Q: The target is a helix-turn-helix domain-containing protein from Actinomycetes: MSGFEKVQVGASGSTVSVEEAAHMLGIGRTLAYRLAAAGELPVPVVRIGRKLRIPAAPLRALLGLEPGEA

The starting antibody Fv, numbered sequentially along each chain, is: VH: QVQLQQSGSELVRPGASVKLSCKASGYGSTGGPTHWVKQRPGQGLEWIGTIFPRSGNAYYDEKFKNKATLTVDTSSSTAFMQLSSLTSEDSAVYFCTRKIYNAYSKHNEIYWGQGTLVTVSA VL: QAVVTQESALTTSPGETVTLTCRSSTGAVTDGNSPNWVQEKPDHFFTGLIGDANYRMPGVPARFSGSLIGHKAALTITGAQTEDESVYFCALNLDDTKVFGGGTKLTVL

Modelled complex:
């Protein structure tokens, strides 16, 4: 956890839920949670408390979306 | 708009392998996963697997784990599916389809290739 | 093992409203299943119509709409036209797979 704070997780390091990431990735929610828990999603997964979150920037990069797009 | 162009039909012998291609072109064509689908008469449509273009990660339906291998060449915007150890049950039309997330609408847009007929014949 | 069930065939007339349904063997269909509808015309020409249960793809005529009704996904064509005669498939994300229905052949007489 503390290491990711050093990498600027603030406003530019926003995260989305596993469910939102699944939707953006075009896969089902159940598959996405299983892959996230196993570390097998094609994007980084971070644990914040008891929740799994996915950093928005690498997800957008994987999908070819504009960086920083509001 | 995205266009998916698939390779031409294949006539192959049992036991052989075949590699099908799906080339994406058009605006926004480099993002999003490619899904592969099998269509046989009387069996409807079957999802084979999904591959992400930038990571190369592939995920398969259990039925196809030992039949299909998905790969991608990002420099050519082309996804591939190799089918191995072909039998007559592999004779079908195979489609690629893509869901491309649109950040403005917040919905996926769905595109289909024209299909590739594979005929496995002795 | 999960099955997605659609009407095998429906007949309508030009100008009528027709609704196609999509049922899951695993339970009620929700937004979490990401229902989508595709149209197949001859010869194997597939066009995406509806995604995310109710989102109409760009370029799809406004007479096509998607919804969730009675624990099923539904495709409604309001004011059917003769060119709408096609086979319509729904697809659902069920567990960790994508499952297609058997398709509904719509006849417009």
């Amino acid at each position: 956890m503390s290491g990711f704070e050093k990498v600027q997780v603030g406003a530019s390091g926003s995260t989305v839920s596993v469910e939102e990431a699944a939707h953006m990735l075009g896969i089902g929610r159940t598959l996405a949670y299983r892959l996230a828990a196993a570390g097998e999603l094609p994007v980084p997964v971070v644990r914040i408390g008891r929740k799994l979150r996915i950093p928005a920037a690498p997800l957008r990069a994987l999908l070819g979306l504009e960086p920083g797009e509001a | 708009q995205v266009q998916l162009q698939q390779s031409g039909s294949e006539l192959v012998r049992p036991g052989a392998s075949v590699k099908l291609s799906c080339k994406a072109s058009g605006y926004g064509s480099t993002g999003g996963p490619t899904h592969w689908v099998k269509q046989r008469p009387g069996q409807g449509l079957e999802w084979i697997g999904t591959i992400f273009p930038r990571s190369g990660n592939a995920y398969y339906d259990e039925k196809f784990k030992n039949k299909a291998t998905l790969t991608v060449d990002t420099s050519s915007s082309t996804a591939f599916m190799q089918l191995s150890s072909l039998t007559s049950e592999d004779s079908a039309v195979y489609f690629c389809t893509r869901k491309i997330y649109n950040a403005y609408s917040k919905h996926n847009e769905i595109y289909w290739g024209q299909g590739t007929l594979v005929t496995v014949s002795a | 093992q999960a099955v997605v069930t659609q009407e095998s065939a429906l007949t309508t007339s030009p100008g009528e409203t027709v609704t196609l349904t999509c049922r899951s063997s695993t339970g009620a269909v929700t937004d979490g299943n990401s229902p989508n509808w595709v149209q197949e015309k001859p010869d194997h020409f597939f066009t995406g119509l509806i995604g995310d249960a109710n989102y109409r793809m760009p370029g799809v005529p406004a007479r096509f709409s998607g919804s969730l009704i009675g624990h099923k996904a539904a495709l409604t064509i309001t004011g059917a036209q003769t060119e709408d005669e096609s086979v319509y498939f729904c697809a659902l994300n069920l567990d960790d797979t994508k499952v297609f229905g058997g398709g509904t052949k719509l006849t417009v007489l």

A: All structures and binding outcomes here are computed predictions, not measurements.

Q: What do heavy-chain P33K and light-chain D96G do in the first round?

A: The variant is predicted to bind far worse, so the starting design remains the template. There, P33 rests against target L25, while D96 contacts target L31 and forms a salt bridge with R34. Losing that bridge or placing a charge beside leucine could hurt, but the variant cannot be positioned reliably.

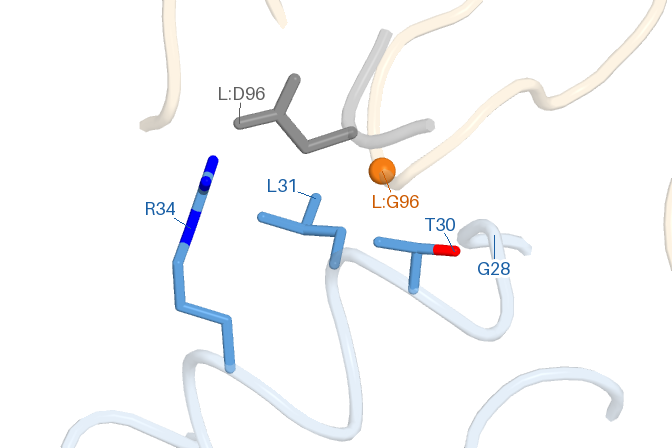
Light-chain D96G is overlaid on the template's pose, with the old side chain gray, the new residue orange, and target G28, T30, L31 and R34 blue. Throughout, dashed lines are the polar contacts of just the one model drawn; the discussion ignores those that don't recur across predictions.

Q: What about heavy-chain Y104R and N108T?

A: They rank worse. N108 hydrogen-bonds to the backbone of target H23, which the shorter threonine only grazes. Position 104 has no stable contact either way, making the lost bond the likelier cause.

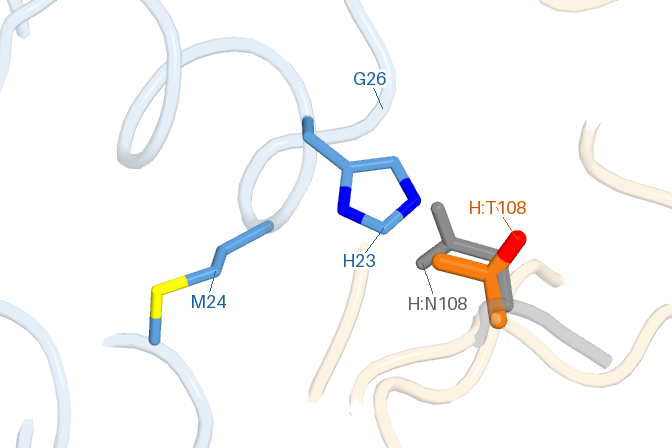
Heavy-chain N108T appears beside target H23, M24 and G26.

Q: And light-chain N93W?

A: It is predicted to bind better and becomes the template. Asparagine contacts only target G28; tryptophan spreads across I27, G28 and L31 and hydrogen-bonds to the G26 backbone. Its broad ring plausibly suits this nonpolar patch. Elsewhere, light-chain G32 gains a backbone bond with target R29, while heavy-chain N57 loses its bond to target E40.

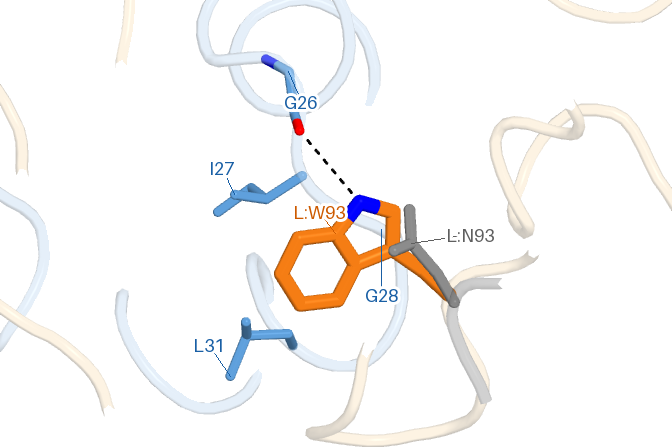
Light-chain N93W is shown with target G26, I27, G28 and L31.

Q: How do heavy-chain A103T and Y104H fare?

A: They are predicted to be tolerated, and the template stays. Position 103 trades target E69 and A70 for L65, and position 104 loses a faint touch on E69. This stretch of CDR-H3 seems permissive.

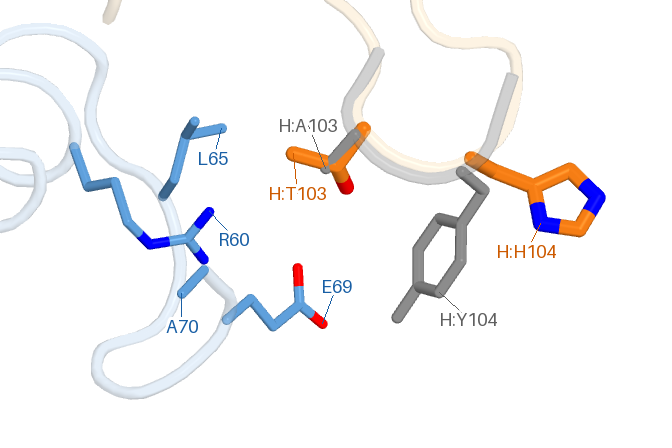
Heavy-chain A103T and Y104H appear with target R60, L65, E69 and A70.

Q: What follows from heavy-chain G32N with light-chain W93L?

A: The predicted effect is strongly negative. Leucine retains only target G28 from tryptophan's contacts, while N32 merely brushes target M24 and L63. Heavy-chain R54, N57 and Y101 also lose contacts. Reduced coverage at 93 is a plausible cause, though the mutations are not separated.

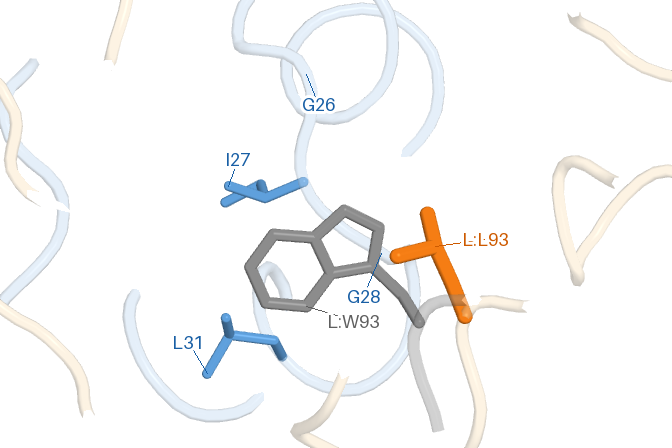
Light-chain W93L is drawn with target G26, I27, G28 and L31.

Q: And light-chain G32A with D52L?

A: This pair scores far below the template. Alanine touches target R29 without glycine's backbone bond, and leucine sits against target H23 but cannot hydrogen-bond as aspartate does. Light-chain W93 also loses its bond to target G26. A nonpolar group beside histidine, or reduced flexibility at 32, may be responsible.

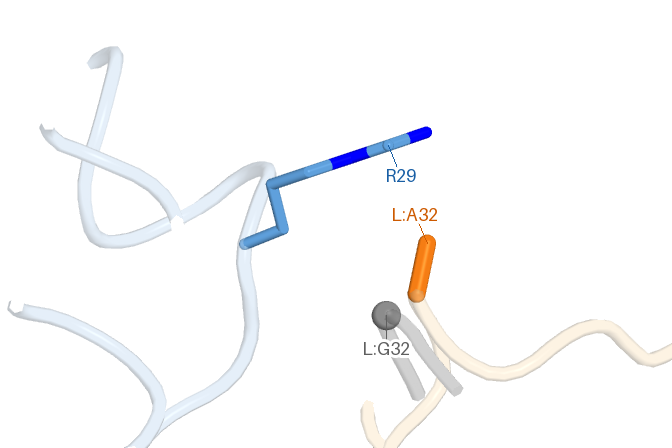
Light-chain G32A appears beside target R29.

Q: What happens with heavy-chain F52I and Y104F?

A: The design is predicted to bind worse. Position 52 keeps target P42 but exchanges L25 for L62, and F104 makes no lasting contact. Heavy-chain S55 replaces N57 against P42, and the light-chain bonds to target R29 and G26 disappear. Isoleucine's branching near the backbone might fit awkwardly, but no single cause stands out.

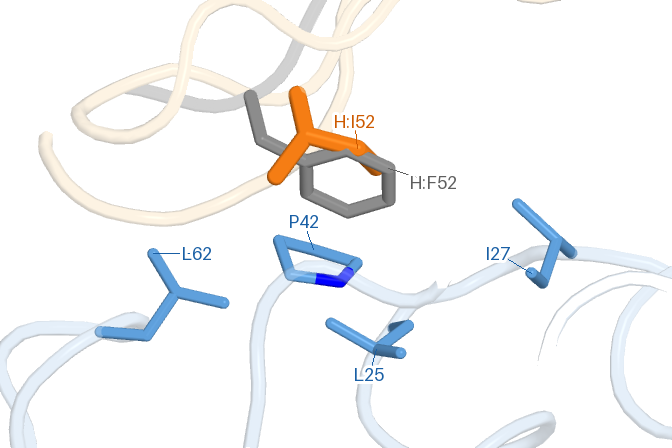
Heavy-chain F52I is shown among target L25, I27, P42 and L62.

Q: How about heavy-chain P53A and Y101F?

A: They rank about level and are not kept. Phenylalanine covers target H23, M24 and L65 as tyrosine does, suggesting the hydroxyl is dispensable. Target L62 loses a glancing contact from P53 and a bond from heavy-chain R54, with little apparent cost.

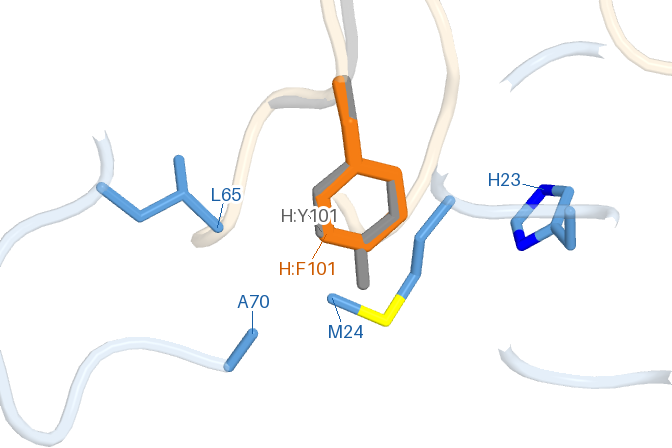
Heavy-chain Y101F appears with target H23, M24, L65 and A70.

Q: What does the round with heavy-chain P33S and F52L give?

A: It is predicted to be advantageous, and both mutations join the template. Where proline leans on target L25, serine hydrogen-bonds to its backbone. L52 releases L25 but keeps target P42. Heavy-chain H35 and N57 gain bonds to the target G26 and E40 backbones, and heavy-chain S55 meets P42.

The smaller residue at 52 and the polar one at 33 may let the heavy chain settle more closely. The light-chain bonds to target R29 and G26 vanish here too, so neither looks essential.

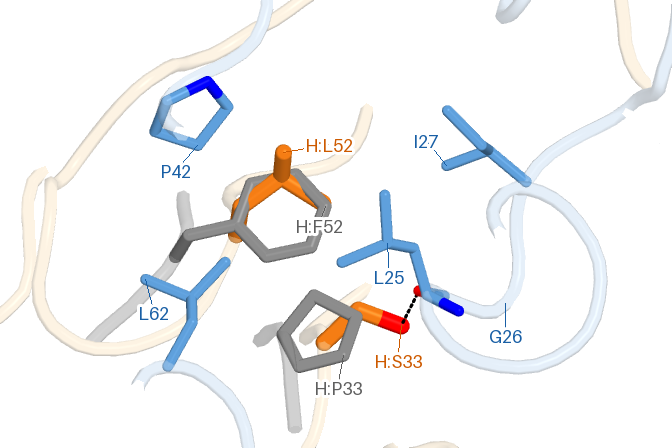
Heavy-chain P33S and F52L are drawn with target L25, G26, I27, P42 and L62.

Q: And heavy-chain R54L with light-chain D96L?

A: The predicted effect is negative. L54 still touches target L62 but lacks arginine's bond to its backbone. L96 lies against target T30, L31 and R34 without the salt bridge. Nonpolar contact apparently does not replace these polar interactions, even with a new backbone bond between heavy-chain S33 and target L25.

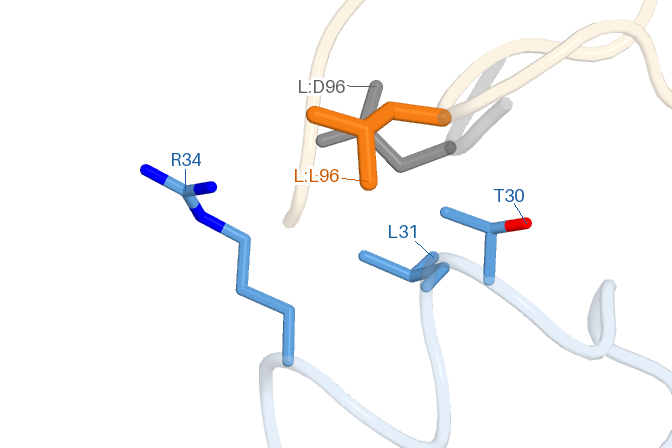
Light-chain D96L appears beside target T30, L31 and R34.

Q: What of heavy-chain G31N and S33H?

A: They rank far worse, despite added contacts. N31 bonds to the backbone of target L63, which glycine hardly reaches, and touches G64. H33 keeps serine's bond to target L25, adds one to G26 and meets I27. However, heavy-chain H35 loses its G26 bond and heavy-chain Y59 leaves target L31. Histidine may crowd the site, but the contacts do not explain so large a drop.

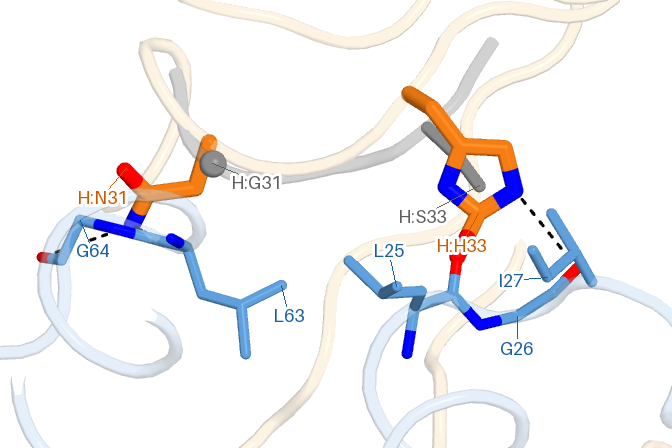
Heavy-chain G31N and S33H are shown with target L25, G26, I27, L63 and G64.

Q: How do heavy-chain A103M and light-chain W93K compare with the template?

A: They are predicted to be severely damaging. In the template, A103 contacts target L65 and W93 covers target I27, G28 and L31. Charged lysine probably suits that patch poorly, but the variant's pose is too uncertain to confirm this.

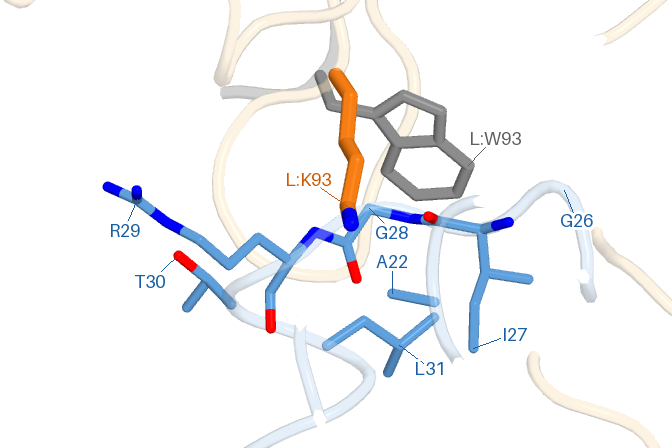
Light-chain W93K is overlaid on the template's pose near target I27, G28 and L31.

Q: And light-chain W93F?

A: It scores about even, and the template keeps tryptophan. Phenylalanine holds target I27 and G28 while giving up L31. An aromatic face over I27 and G28 therefore seems sufficient.

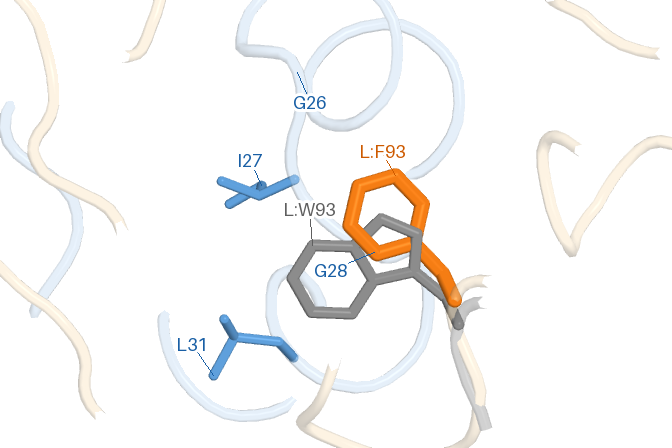
Light-chain W93F appears with target G26, I27, G28 and L31.

Q: What comes of heavy-chain Y101Q with light-chain D96N?

A: The variant is predicted to bind much worse. Glutamine only skims target H23, M24 and L65, where tyrosine packs, and neutral N96 keeps target L31 but loses the R34 salt bridge. Heavy-chain A103 also leaves L65, while heavy-chain P53 gains target L63. Either mutation could account for the decline.

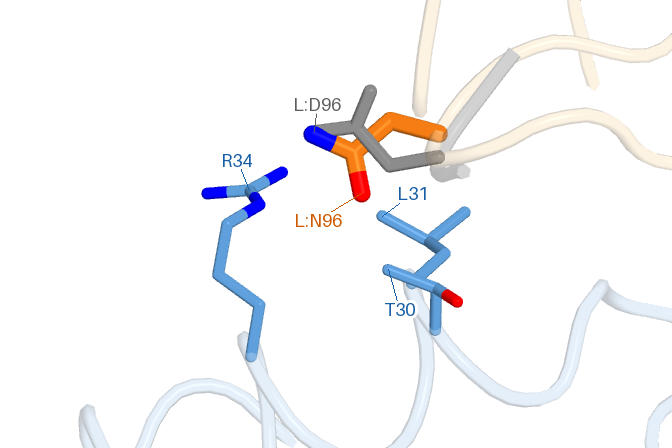
Light-chain D96N is drawn beside target T30, L31 and R34.

Q: And heavy-chain N57Y with Y101M?

A: Together they score far below the template. Y57 lies along target E40, L41 and P42 but lacks asparagine's bond to the E40 backbone. Methionine reaches the same target residues as Y101, though heavy-chain A103 loses target L65, and the heavy-chain R54 bond moves from target L62 to A61. Bulk at 57 or the missing ring at 101 may be to blame.

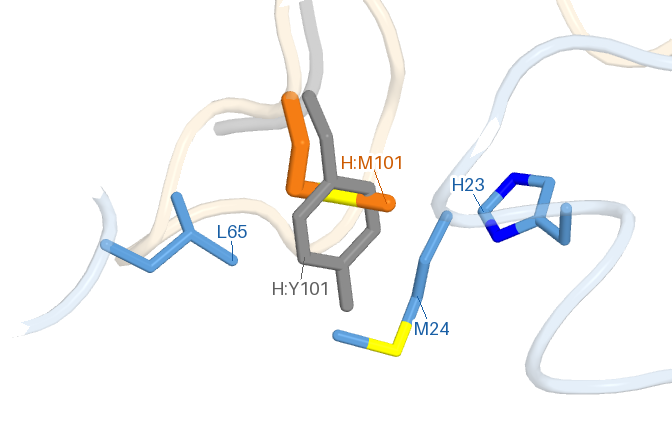
Heavy-chain Y101M appears with target H23, M24 and L65.

Q: What about heavy-chain P53F and light-chain D52N?

A: The predicted effect is neutral, leaving the template unchanged. Position 53 loses target L62, and N52 only grazes target H23, without aspartate's hydrogen bond. Heavy-chain N57 loses its bond to target E40, but new contacts from heavy-chain R54 and Y101 around target A61, L63 and G64 may compensate. Losing the H23 bond alone thus seems unlikely to explain the earlier round with light-chain D52L.

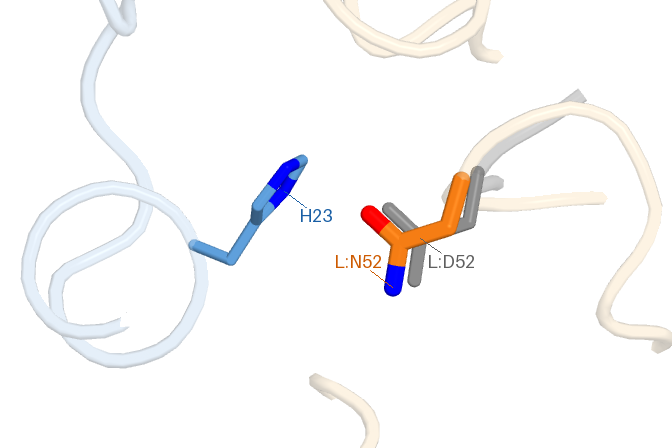
Light-chain D52N is shown beside target H23.

Q: How do heavy-chain T50V and N57T fare?

A: They rank better and are carried forward. Valine swaps threonine's hydroxyl for a methyl and settles against target I27, previously just within reach. T57 keeps the bond to the target E40 backbone and the P42 contact, and adds L35. Light-chain D96 also gains target T30. The benefit plausibly comes from extra nonpolar contact with the hydrogen bonds preserved.

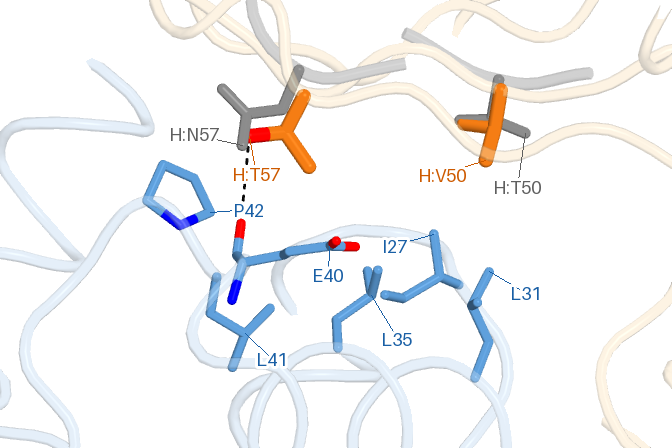
Heavy-chain T50V and N57T appear with target I27, L35, E40 and P42.

Q: Which design is best overall?

A: The one combining light-chain N93W with heavy-chain P33S, T50V, F52L and N57T. It is predicted to bind far better than the start, with a confidently modelled interface: VH: QVQLQQSGSELVRPGASVKLSCKASGYGSTGGSTHWVKQRPGQGLEWIGVILPRSGTAYYDEKFKNKATLTVDTSSSTAFMQLSSLTSEDSAVYFCTRKIYNAYSKHNEIYWGQGTLVTVSA VL: QAVVTQESALTTSPGETVTLTCRSSTGAVTDGNSPNWVQEKPDHFFTGLIGDANYRMPGVPARFSGSLIGHKAALTITGAQTEDESVYFCALWLDDTKVFGGGTKLTVL

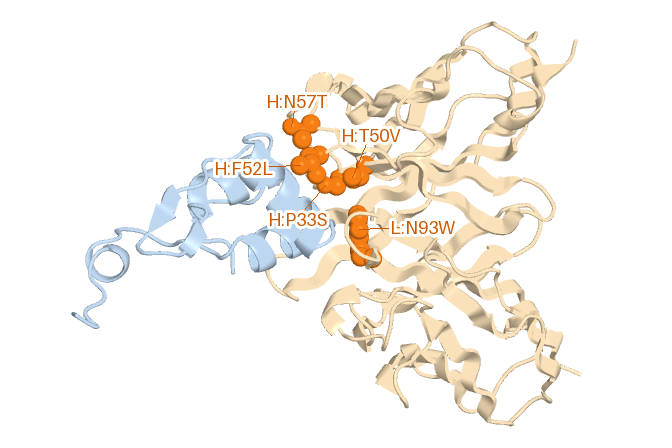
The final complex shows the target in pale blue and the binder in pale orange, with side chains that differ from the start as orange spheres.

Q: What does this target want from a binder?

A: The predictions favor covering its nonpolar patches while hydrogen-bonding to its exposed backbone. Aromatic rings suit light-chain 93, over target I27 and G28, and heavy-chain 101, against target M24 and L65. Compact heavy-chain residues fare best nearby: serine at 33 bonding to target L25, valine at 50 on I27, leucine at 52 on P42, and threonine at 57 reaching L35 and E40. These arrive in pairs, so their individual contributions are uncertain.

The predictions also favor keeping light-chain D96 opposite target R34, and heavy-chain H35, R54 and N108 bonded to the target backbone. They disfavor variants that remove either aromatic ring, neutralize light-chain 96, or put bulky residues at heavy-chain 33 or 57, even when new contacts appear.